# Designing a nanobody against acyl carrier protein

The target is an acyl carrier protein from Enterobacterales, possibly a single domain of it.

Target sequence: MNELDEALSGYLVTQAAKVLKCSPDIIEWESDIDEYGFESMEVNQYCVDLNKFFSIKLTPVVFLEVNSLQGLSEYLKKHHFNRLEMTFL

Starting nanobody, numbered sequentially rather than by an antibody scheme: QVQLQESGGGLVQAGGSLRLSCAASGFTDDTYPNGWYRQAPGKEREFVAWIFDLDVTVYADSVKGRFTISRDNAKNTVYLQMNSLKPEDTAVYYCARKGDDDSGTYKYWGQGTQVTVSS

Structure prediction before any mutation:
């Protein structure tokens, strides 16, 4: 399970940096996503990218329940574990 | 036709180094993440490393500081540099790559290359 956490965090950070067009080093795992520039357009694109990558159906509404990439990773592990396992394990 | 081909495995003494290569062909998107896995006899296959776009890398705790994943996009090749090898690193090493098929999330696998670390 530590391996899943490492791979998932690597992907989530990378894709956030791509959406924001910034260095991955700027992405803060535990911070609210709006603190480093994730607004509704970026959240929409991020969900599109994650949906394609994992073959799932997120909407931006998920970020009303979770507000960080850490929280999103916990949500994905809880609701989409089989997809994560097929991808990373 | 999509294909992953590993090379560079072999027998090495403990403390030694090896570099594995994984050549990819037939993929249309060179930026999808690649990874290395390994499987020792009688054990489940385990994650070793992933490399994502923007050269973000992640490693299993057991190999951090000793192994380095990298890639050369011009050659469609991903590397695993393995230093300070231990007998516990003995395994078949598999290259893996995330697919870009819209019908689902797929992971493509190479044939595997044997690494044996003698004491």
């Amino acid at each position: 399970m530590n391996e899943l956490d490492e791979a998932l965090s690597g992907y989530l950070v990378t894709q956030a940096a791509k959406v924001l067009k910034c260095s991955p080093d700027i992405i803060e795992w535990e911070s609210d996503i709006d603190e480093y520039g994730f607004e509704s357009m970026e959240v929409n694109q991020y969900c599109v990218d994650l949906n394609k990558f994992f073959s799932i159906k997120l909407t931006p509404v998920v970020f009303l329940e979770v507000n960080s990439l850490q929280g999103l990773s916990e949500y994905l592990k809880k609701h989409h574990f089989n997809r994560l396992e097929m991808t990373f394990l | 036709q999509v294909q992953l081909q590993e090379s560079g495995g072999g027998l090495v003494q403990a403390g030694g180094s090896l570099r594995l290569s994984c050549a990819a062909s037939g993929f249309t998107d060179d930026t999808y993440p690649n990874g290395w896995y390994r499987q020792a006899p009688g054990k489940e296959r385990e994650f070793v490393a992933w490399i994502f776009d923007l050269d973000v890398t992640v490693y299993a705790d057991s190999v951090k500081g000793r192994f380095t994943i990298s890639r050369d996009n011009a050659k469609n090749t991903v590397y695993l540099q393995m230093n300070s090898l231990k007998p516990e690193d003995t395994a078949v090493y598999y290259c893996a790559r995330k697919g870009d098929d819209d019908s689902g999330t797929y992971k493509y696998w190479g044939q595997g290359t044997q690494v044996t670390v003698s004491s």

Every structure and outcome here comes from computational prediction, not from an assay.

1. What happens when the binder's valine 56, in CDR2, changes to threonine? The mutation is expected to reduce affinity sharply. Val56 rests against the target's Thr14 and Pro24, whereas the candidate has no reliably modelled complex. Threonine is about the same size but trades a methyl for a hydroxyl, which suggests that this spot prefers a nonpolar group. The starting design remains the parent, the best design so far, on which the next candidate is built.

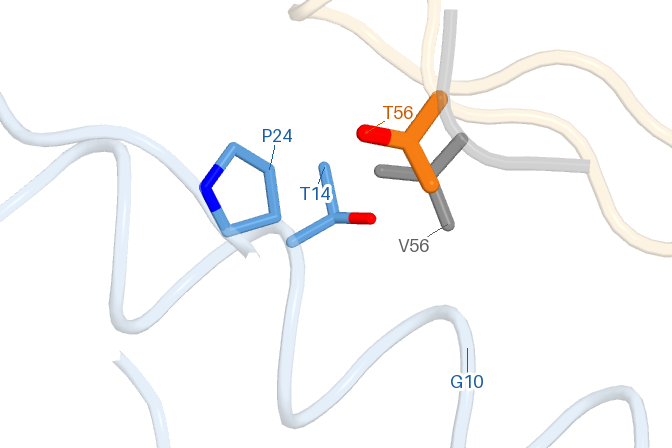
Valine 56 to threonine near Gly10, Thr14 and Pro24, with the old side chain gray, the new one orange and target residues blue. These views use one predicted model apiece and draw its polar contacts as dashes; only those that persist from model to model count as bonds in the text.

2. How does the binder fare with proline 33 to tyrosine, asparagine 34 to aspartate, valine 56 to isoleucine and aspartate 102 to glutamate? Together they are predicted to diminish binding, so the parent stays. Tyr33 keeps proline's contact with target Phe53, and neither Asp34 nor Glu102 engages steadily. Ile56 only grazes target Gly10 and Thr14, while nearby binder Leu54 loses target Ala17 and Lys18. The larger isoleucine may displace CDR2, though its effect is not isolated.

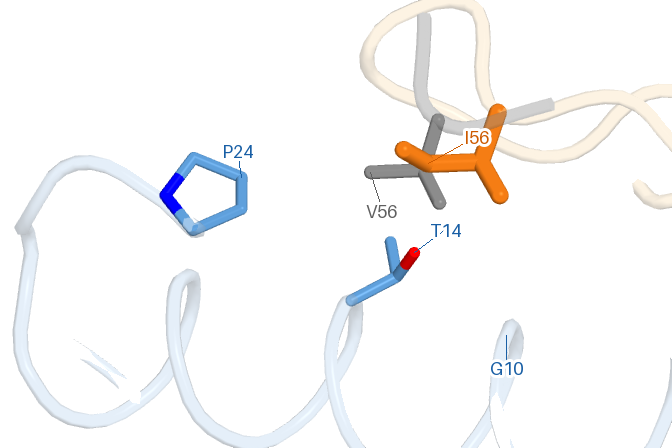
Valine 56 to isoleucine, with target Gly10, Thr14 and Pro24.

3. And valine 56 to methionine on its own? A large drop in affinity is expected, and the parent is kept. Valine's contacts with target Thr14 and Pro24 give way to an uncertain placement of the whole binder. Methionine is nonpolar but long and flexible, so shape probably matters here as well as polarity.

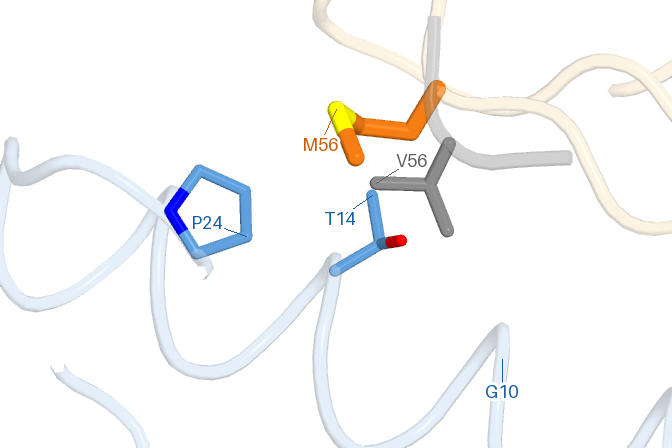
Valine 56 to methionine beside target Gly10, Thr14 and Pro24.

4. What does tyrosine 59 to lysine do in CDR2? Predicted binding is essentially unchanged, and the mutation is not adopted. Tyr59 only brushes target Glu6, and Lys59 finds no lasting partner. Placing a positive charge near an acidic residue does not guarantee a salt bridge.

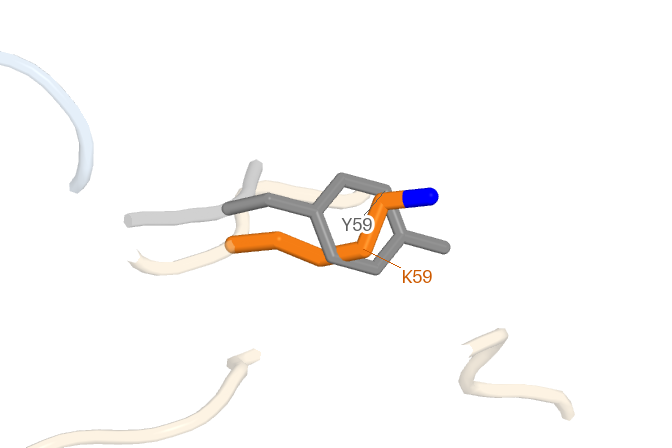
Tyrosine 59 to lysine, with no target residue near enough to draw.

5. What follows from aspartate 53 to glutamine with lysine 98 to threonine? The pair is predicted to diminish binding greatly and is dropped. In the parent, CDR2's Asp53 forms a salt bridge with target Lys18, while CDR3's Lys98 lies against target Phe53 and Thr87 and hydrogen-bonds to the Phe53 backbone. The candidate cannot be placed with confidence. Glutamine lacks the charge and threonine the reach, and either could be responsible.

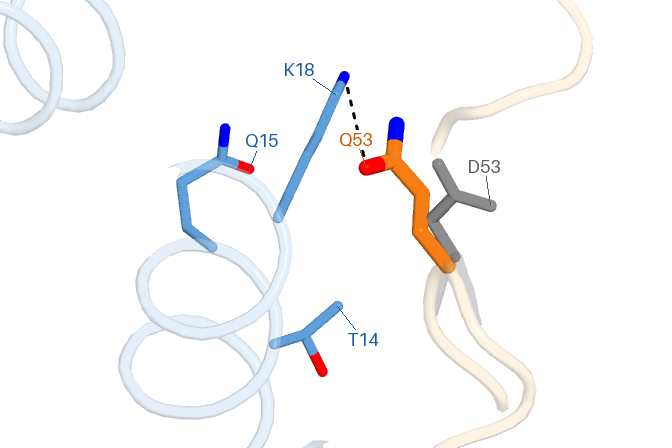
Aspartate 53 to glutamine near target Thr14, Gln15 and Lys18.

6. What is the effect of aspartate 101 to serine in CDR3? This mutation is expected to enhance affinity. Asp101 has no stable contact, but Ser101 hydrogen-bonds to the backbone of target Phe53 and sits against target Phe54. A small, neutral hydroxyl plausibly approaches this aromatic patch more easily than a carboxylate, which is costly to remove from water. This candidate becomes the parent.

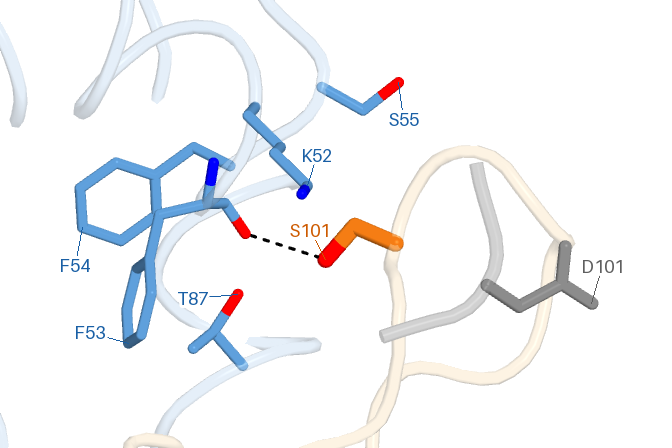
Aspartate 101 to serine near target Phe53, Phe54 and Ser55, with the old binder laid onto the new pose.

7. What about tryptophan 50 to leucine, leucine 54 to tyrosine, serine 101 to aspartate and aspartate 102 to glutamine? Predicted affinity falls steeply, leaving the parent in place. All four original side chains meet the target: Trp50 at Phe88, Leu54 at Ala17, Lys18 and Pro24, Ser101 at Phe53 and Phe54, and Asp102 through a hydrogen bond to Ser55. No dependable complex emerges for the candidate. It undoes the previous gain while also altering CDR2, so the blame cannot be divided.

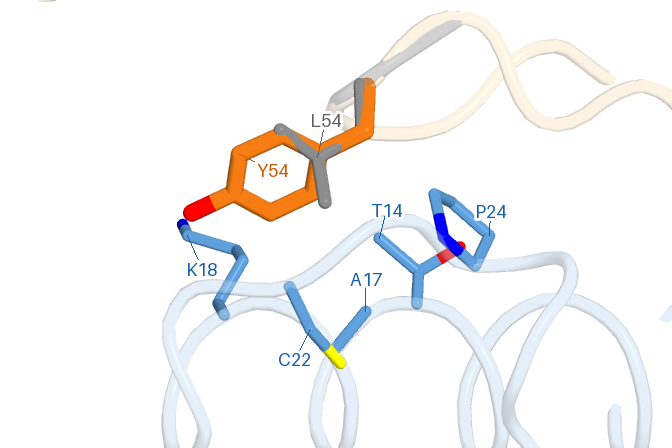
Leucine 54 to tyrosine near target Ala17, Lys18 and Pro24, with the candidate overlaid on the parent's pose.

8. How do serine 101 to glycine and tyrosine 106 to lysine compare with the parent? They are expected to reduce affinity and are not kept. Tyr106, in CDR3, hydrogen-bonds to target Arg83 and lies along Arg83, Met86 and Thr87. Neither Lys106 nor Gly101 holds a contact, and binder Asp102 and Lys107 lose their hydrogen bonds to the target too. New contacts from binder Ser103 to target Ser55 and binder Thr105 to target Met86 apparently fail to compensate.

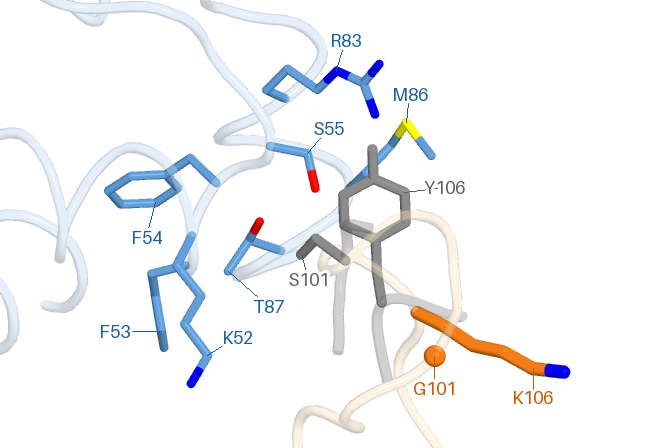
Tyrosine 106 to lysine and serine 101 to glycine, with target Phe53, Phe54, Arg83, Met86 and Thr87.

9. What if the only mutation is tyrosine 106 to leucine? It is predicted to diminish binding, and the parent stands. Leu106 keeps none of tyrosine's contacts with target Arg83, Met86 and Thr87, and binder Lys107 no longer leans on Thr87. Nonpolar character alone seems a poor substitute for a long, flat ring tipped with a hydroxyl.

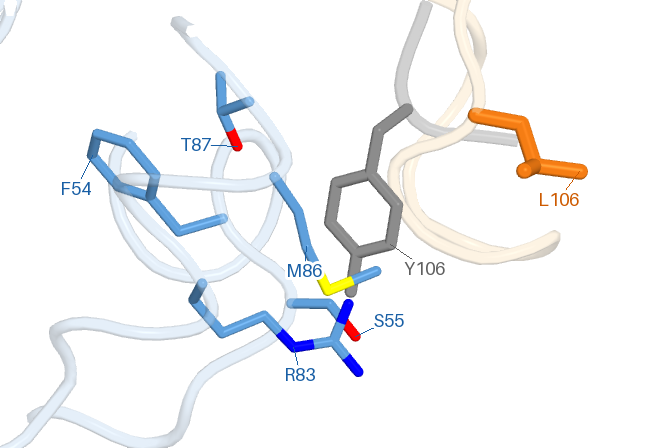
Tyrosine 106 to leucine near target Arg83, Met86 and Thr87.

10. Where do phenylalanine 52 to glycine and aspartate 102 to glutamate lead? They lead to much weaker predicted binding and are discarded. The parent's Phe52, in CDR2, nestles among target Ala7, Gly10, Tyr11, Thr14 and Phe88, and its Asp102 hydrogen-bonds to target Ser55. The candidate has no convincing position on the target. Emptying the space that the ring fills is the likelier cause, although the glutamate may contribute.

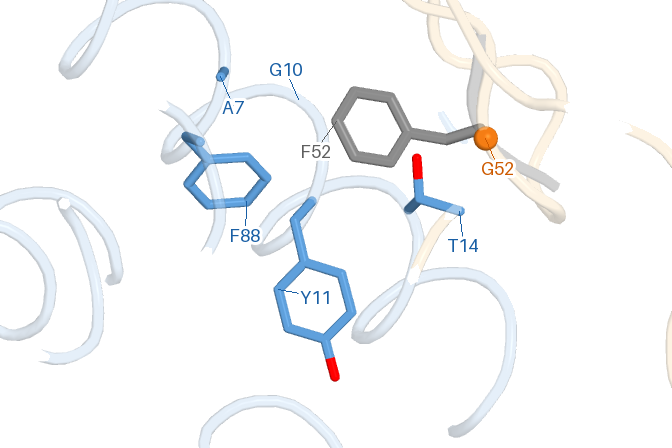
Phenylalanine 52 to glycine among target Ala7, Gly10, Tyr11, Thr14 and Phe88, overlaid on the parent's pose.

11. How does tyrosine 106 to glycine turn out? It is expected to reduce affinity greatly, so tyrosine stays. The contacts with target Arg83, Met86 and Thr87 vanish at this position, as do the hydrogen bonds from binder Ser101 and Asp102. Binder Tyr37 gains target Leu89 and binder Asp100 forms a salt bridge with target Lys52, without making up the loss. The tyrosine may help position the rest of CDR3 in this parent.

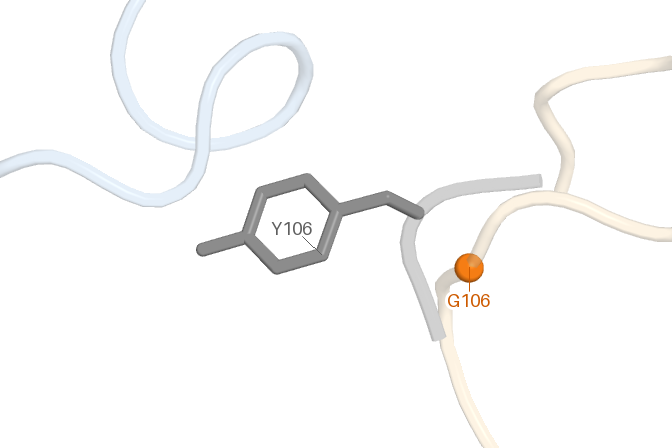
Tyrosine 106 to glycine, with the old binder laid onto the new pose and no target residue close enough to show.

12. What comes of valine 58 to glycine, tyrosine 59 to phenylalanine, aspartate 100 to threonine and lysine 107 to valine? The set is predicted to diminish binding severely and is left behind. In the parent, Val58 touches target Glu6 and Lys107 hydrogen-bonds to the backbone of target Met86 and Thr87, while Tyr59 and Asp100 make little or no contact. The candidate's placement is unresolved. Glycine removes a side chain and valine cannot replace lysine's amine, making positions 58 and 107 plausible but unproven causes.

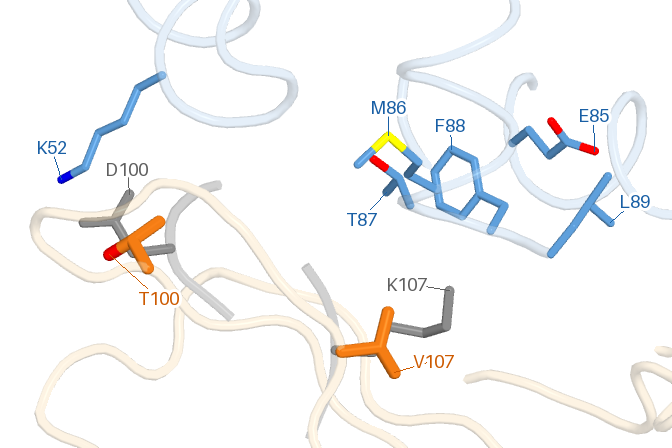
Lysine 107 to valine and aspartate 100 to threonine near target Lys52, Met86 and Thr87, overlaid on the parent's pose.

13. What happens with proline 33 to tryptophan and valine 56 to histidine? Expected affinity is far lower, and the parent is retained. Pro33, in CDR1, meets target Phe53, and Val56 fits against target Gly10, Thr14 and Pro24; the candidate yields no trustworthy arrangement. A poor fit for the larger, polar histidine would agree with the other mutations at position 56, but tryptophan's bulk could also matter.

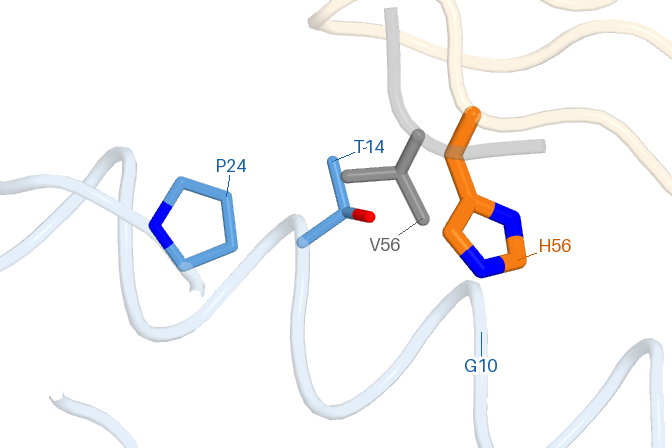
Valine 56 to histidine beside target Gly10, Thr14 and Pro24.

14. How does the binder respond to phenylalanine 52 to isoleucine and valine 58 to threonine? These are expected to reduce affinity sharply, and neither is carried forward. Phe52's contacts around target Tyr11 and Phe88, and Val58's with target Glu6, have no reliably modelled counterparts. Branched isoleucine may not fill a site suited to a flat ring, and threonine adds polarity, but the two effects are not separated.

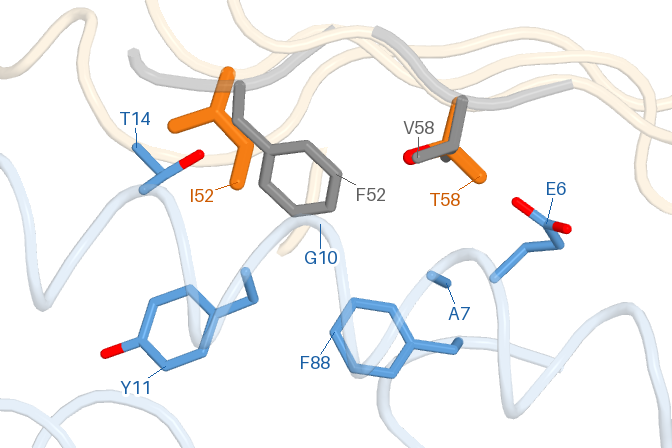
Phenylalanine 52 to isoleucine and valine 58 to threonine near target Glu6, Tyr11 and Phe88, overlaid on the parent's pose.

15. And valine 58 to lysine with aspartate 100 to tryptophan? A large loss of binding is predicted, so the parent stays. Val58 rests on target Glu6 and Asp100 has no regular partner. Although lysine could in principle pair with that glutamate, the candidate settles into no clear binding position. Either larger side chain might crowd the interface.

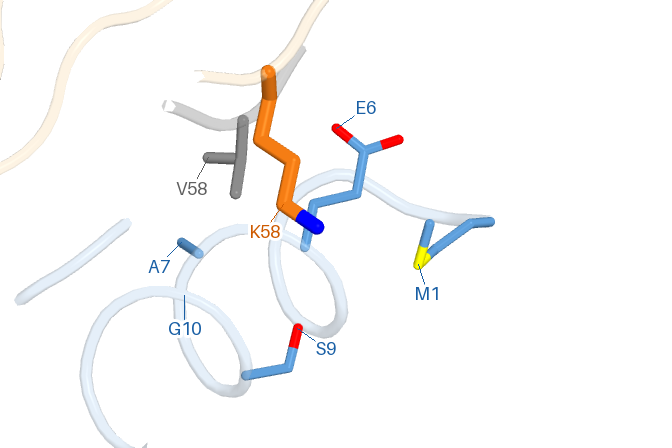
Valine 58 to lysine near target Glu6, Ala7, Ser9 and Gly10.

16. What do lysine 98 to isoleucine and aspartate 102 to alanine do? They are predicted to boost binding, and this candidate becomes the parent. Ile98 still touches target Phe53 but gives up lysine's hydrogen bond and its contact with target Thr87, while Ala102 lets go of target Ser55. Binder Tyr32 now meets Phe53, and binder Thr105 replaces Ser101 in bonding to that residue's backbone. Binder Tyr106 loses its hydrogen bond to target Arg83 and its contact with Met86. Removing two charges may let the loops settle around the target's Phe53, though these mixed changes do not fully explain the gain.

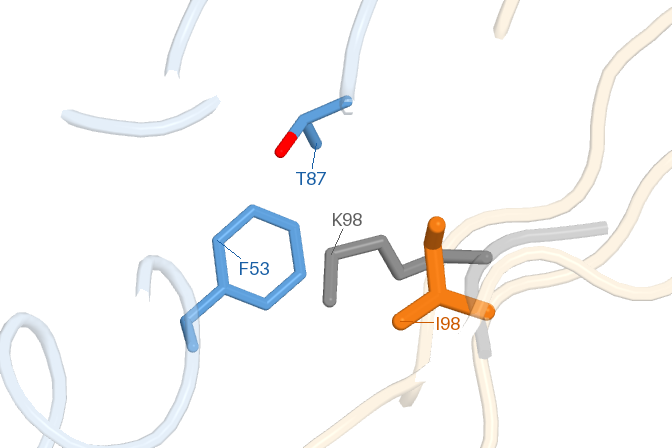
Lysine 98 to isoleucine with target Phe53 and Thr87.

17. What results from proline 33 to tyrosine, tryptophan 50 to leucine, aspartate 55 to glycine and alanine 102 to glycine? The combination is expected to enhance affinity and becomes the parent. Tyr33 keeps target Phe53, adds Phe88 and hydrogen-bonds to the Thr87 backbone. Leu50 touches target Ala7, whereas Trp50 meets Phe88. Gly55 makes no steady contact, Gly102 skims target Lys52, and binder Ile98 leaves target Phe53. Tyr33 and Leu50 appear separately in the unsuccessful candidates 2 and 7, so the smaller leucine may make room for the tyrosine, although no candidate tests that pair alone.

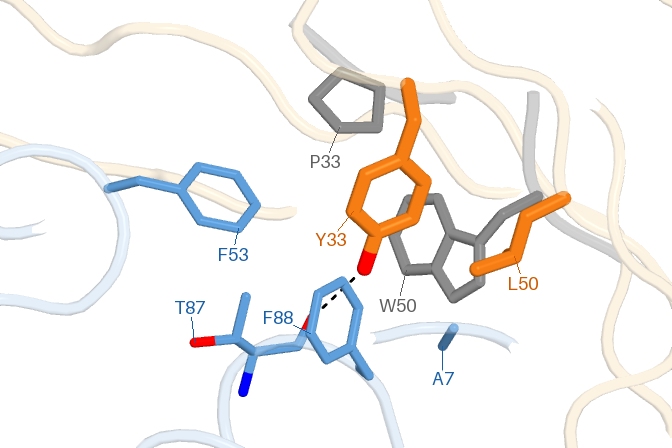
Proline 33 to tyrosine and tryptophan 50 to leucine, with target Ala7, Phe53, Thr87 and Phe88.

18. How do aspartate 53 to alanine, leucine 54 to phenylalanine, valine 56 to threonine and tyrosine 59 to asparagine fare? They are predicted to diminish binding greatly, and the parent is kept. Ala53 loses the salt bridge to target Lys18, and Phe54 meets target Thr14 in place of Ala17, Lys18 and Pro24. Thr56 loses target Gly10 and Pro24, and Asn59 only grazes target Glu3. Binder Leu50 and Phe52 also shed contacts, while new ones form with target Glu3 and Leu89, suggesting a shifted binder. Threonine 56 is harmful by itself in candidate 1, but may not be the only cause here.

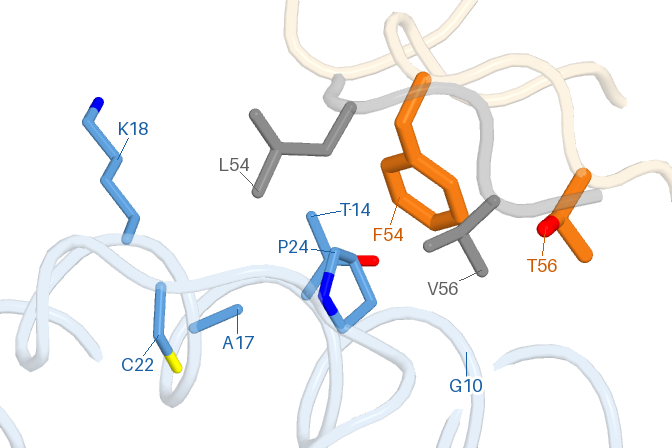
Leucine 54 to phenylalanine and valine 56 to threonine near target Thr14, Ala17, Lys18 and Pro24.

Candidate 17 is the best design overall, with a confidently modelled interface and far better predicted binding than the start. It carries Tyr33, Leu50, Gly55, Ile98, Ser101 and Gly102.

Final sequence: QVQLQESGGGLVQAGGSLRLSCAASGFTDDTYYNGWYRQAPGKEREFVALIFDLGVTVYADSVKGRFTISRDNAKNTVYLQMNSLKPEDTAVYYCARIGDSGSGTYKYWGQGTQVTVSS

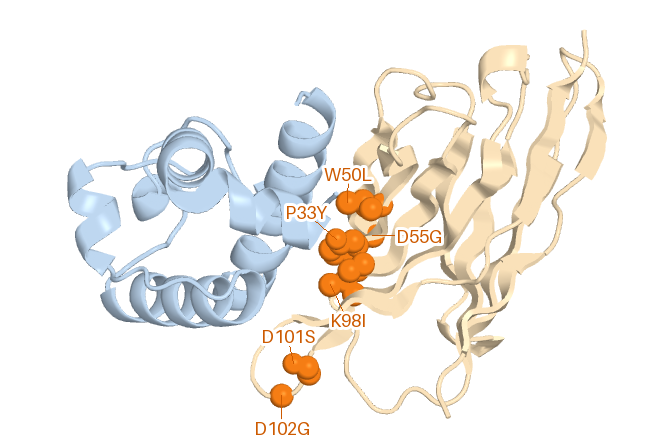
The final complex, with the target pale blue, the binder pale orange and side chains that differ from the start as orange spheres.

Against this target, the predictions favor a closely fitted CDR2. That means an aromatic Phe52 against target Gly10, Tyr11, Thr14 and Phe88, an acidic Asp53 facing target Lys18, an aliphatic Leu54 near target Ala17 and Pro24, and compact, nonpolar valines at 56 and 58. Of these, only Val56 is tested by single mutations. In the modelled framework, Tyr37 bonds to the backbone of target Phe88, Phe47 covers target Glu3 and Glu6, and Lys64 pairs with Glu6.

Around the target's Phe53, the predictions favor aromatic and neutral binder side chains: Tyr32, Tyr33 accompanied by Leu50, Ile98 accompanied by a small residue at 102, Ser101, and Thr105 for a backbone hydrogen bond. Charges suit places where they have partners, as binder Asp100 has in target Lys52 and binder Lys107 in the target's Thr87 backbone. Binder Tyr106 is worth keeping because every replacement tried lowers predicted affinity, even though it is not among the final design's main contacts. The changes to avoid are a polar or larger residue at 56, loss of the ring at 106 and, on the less direct evidence of combined mutations, loss of the ring at 52 or the charge at 53.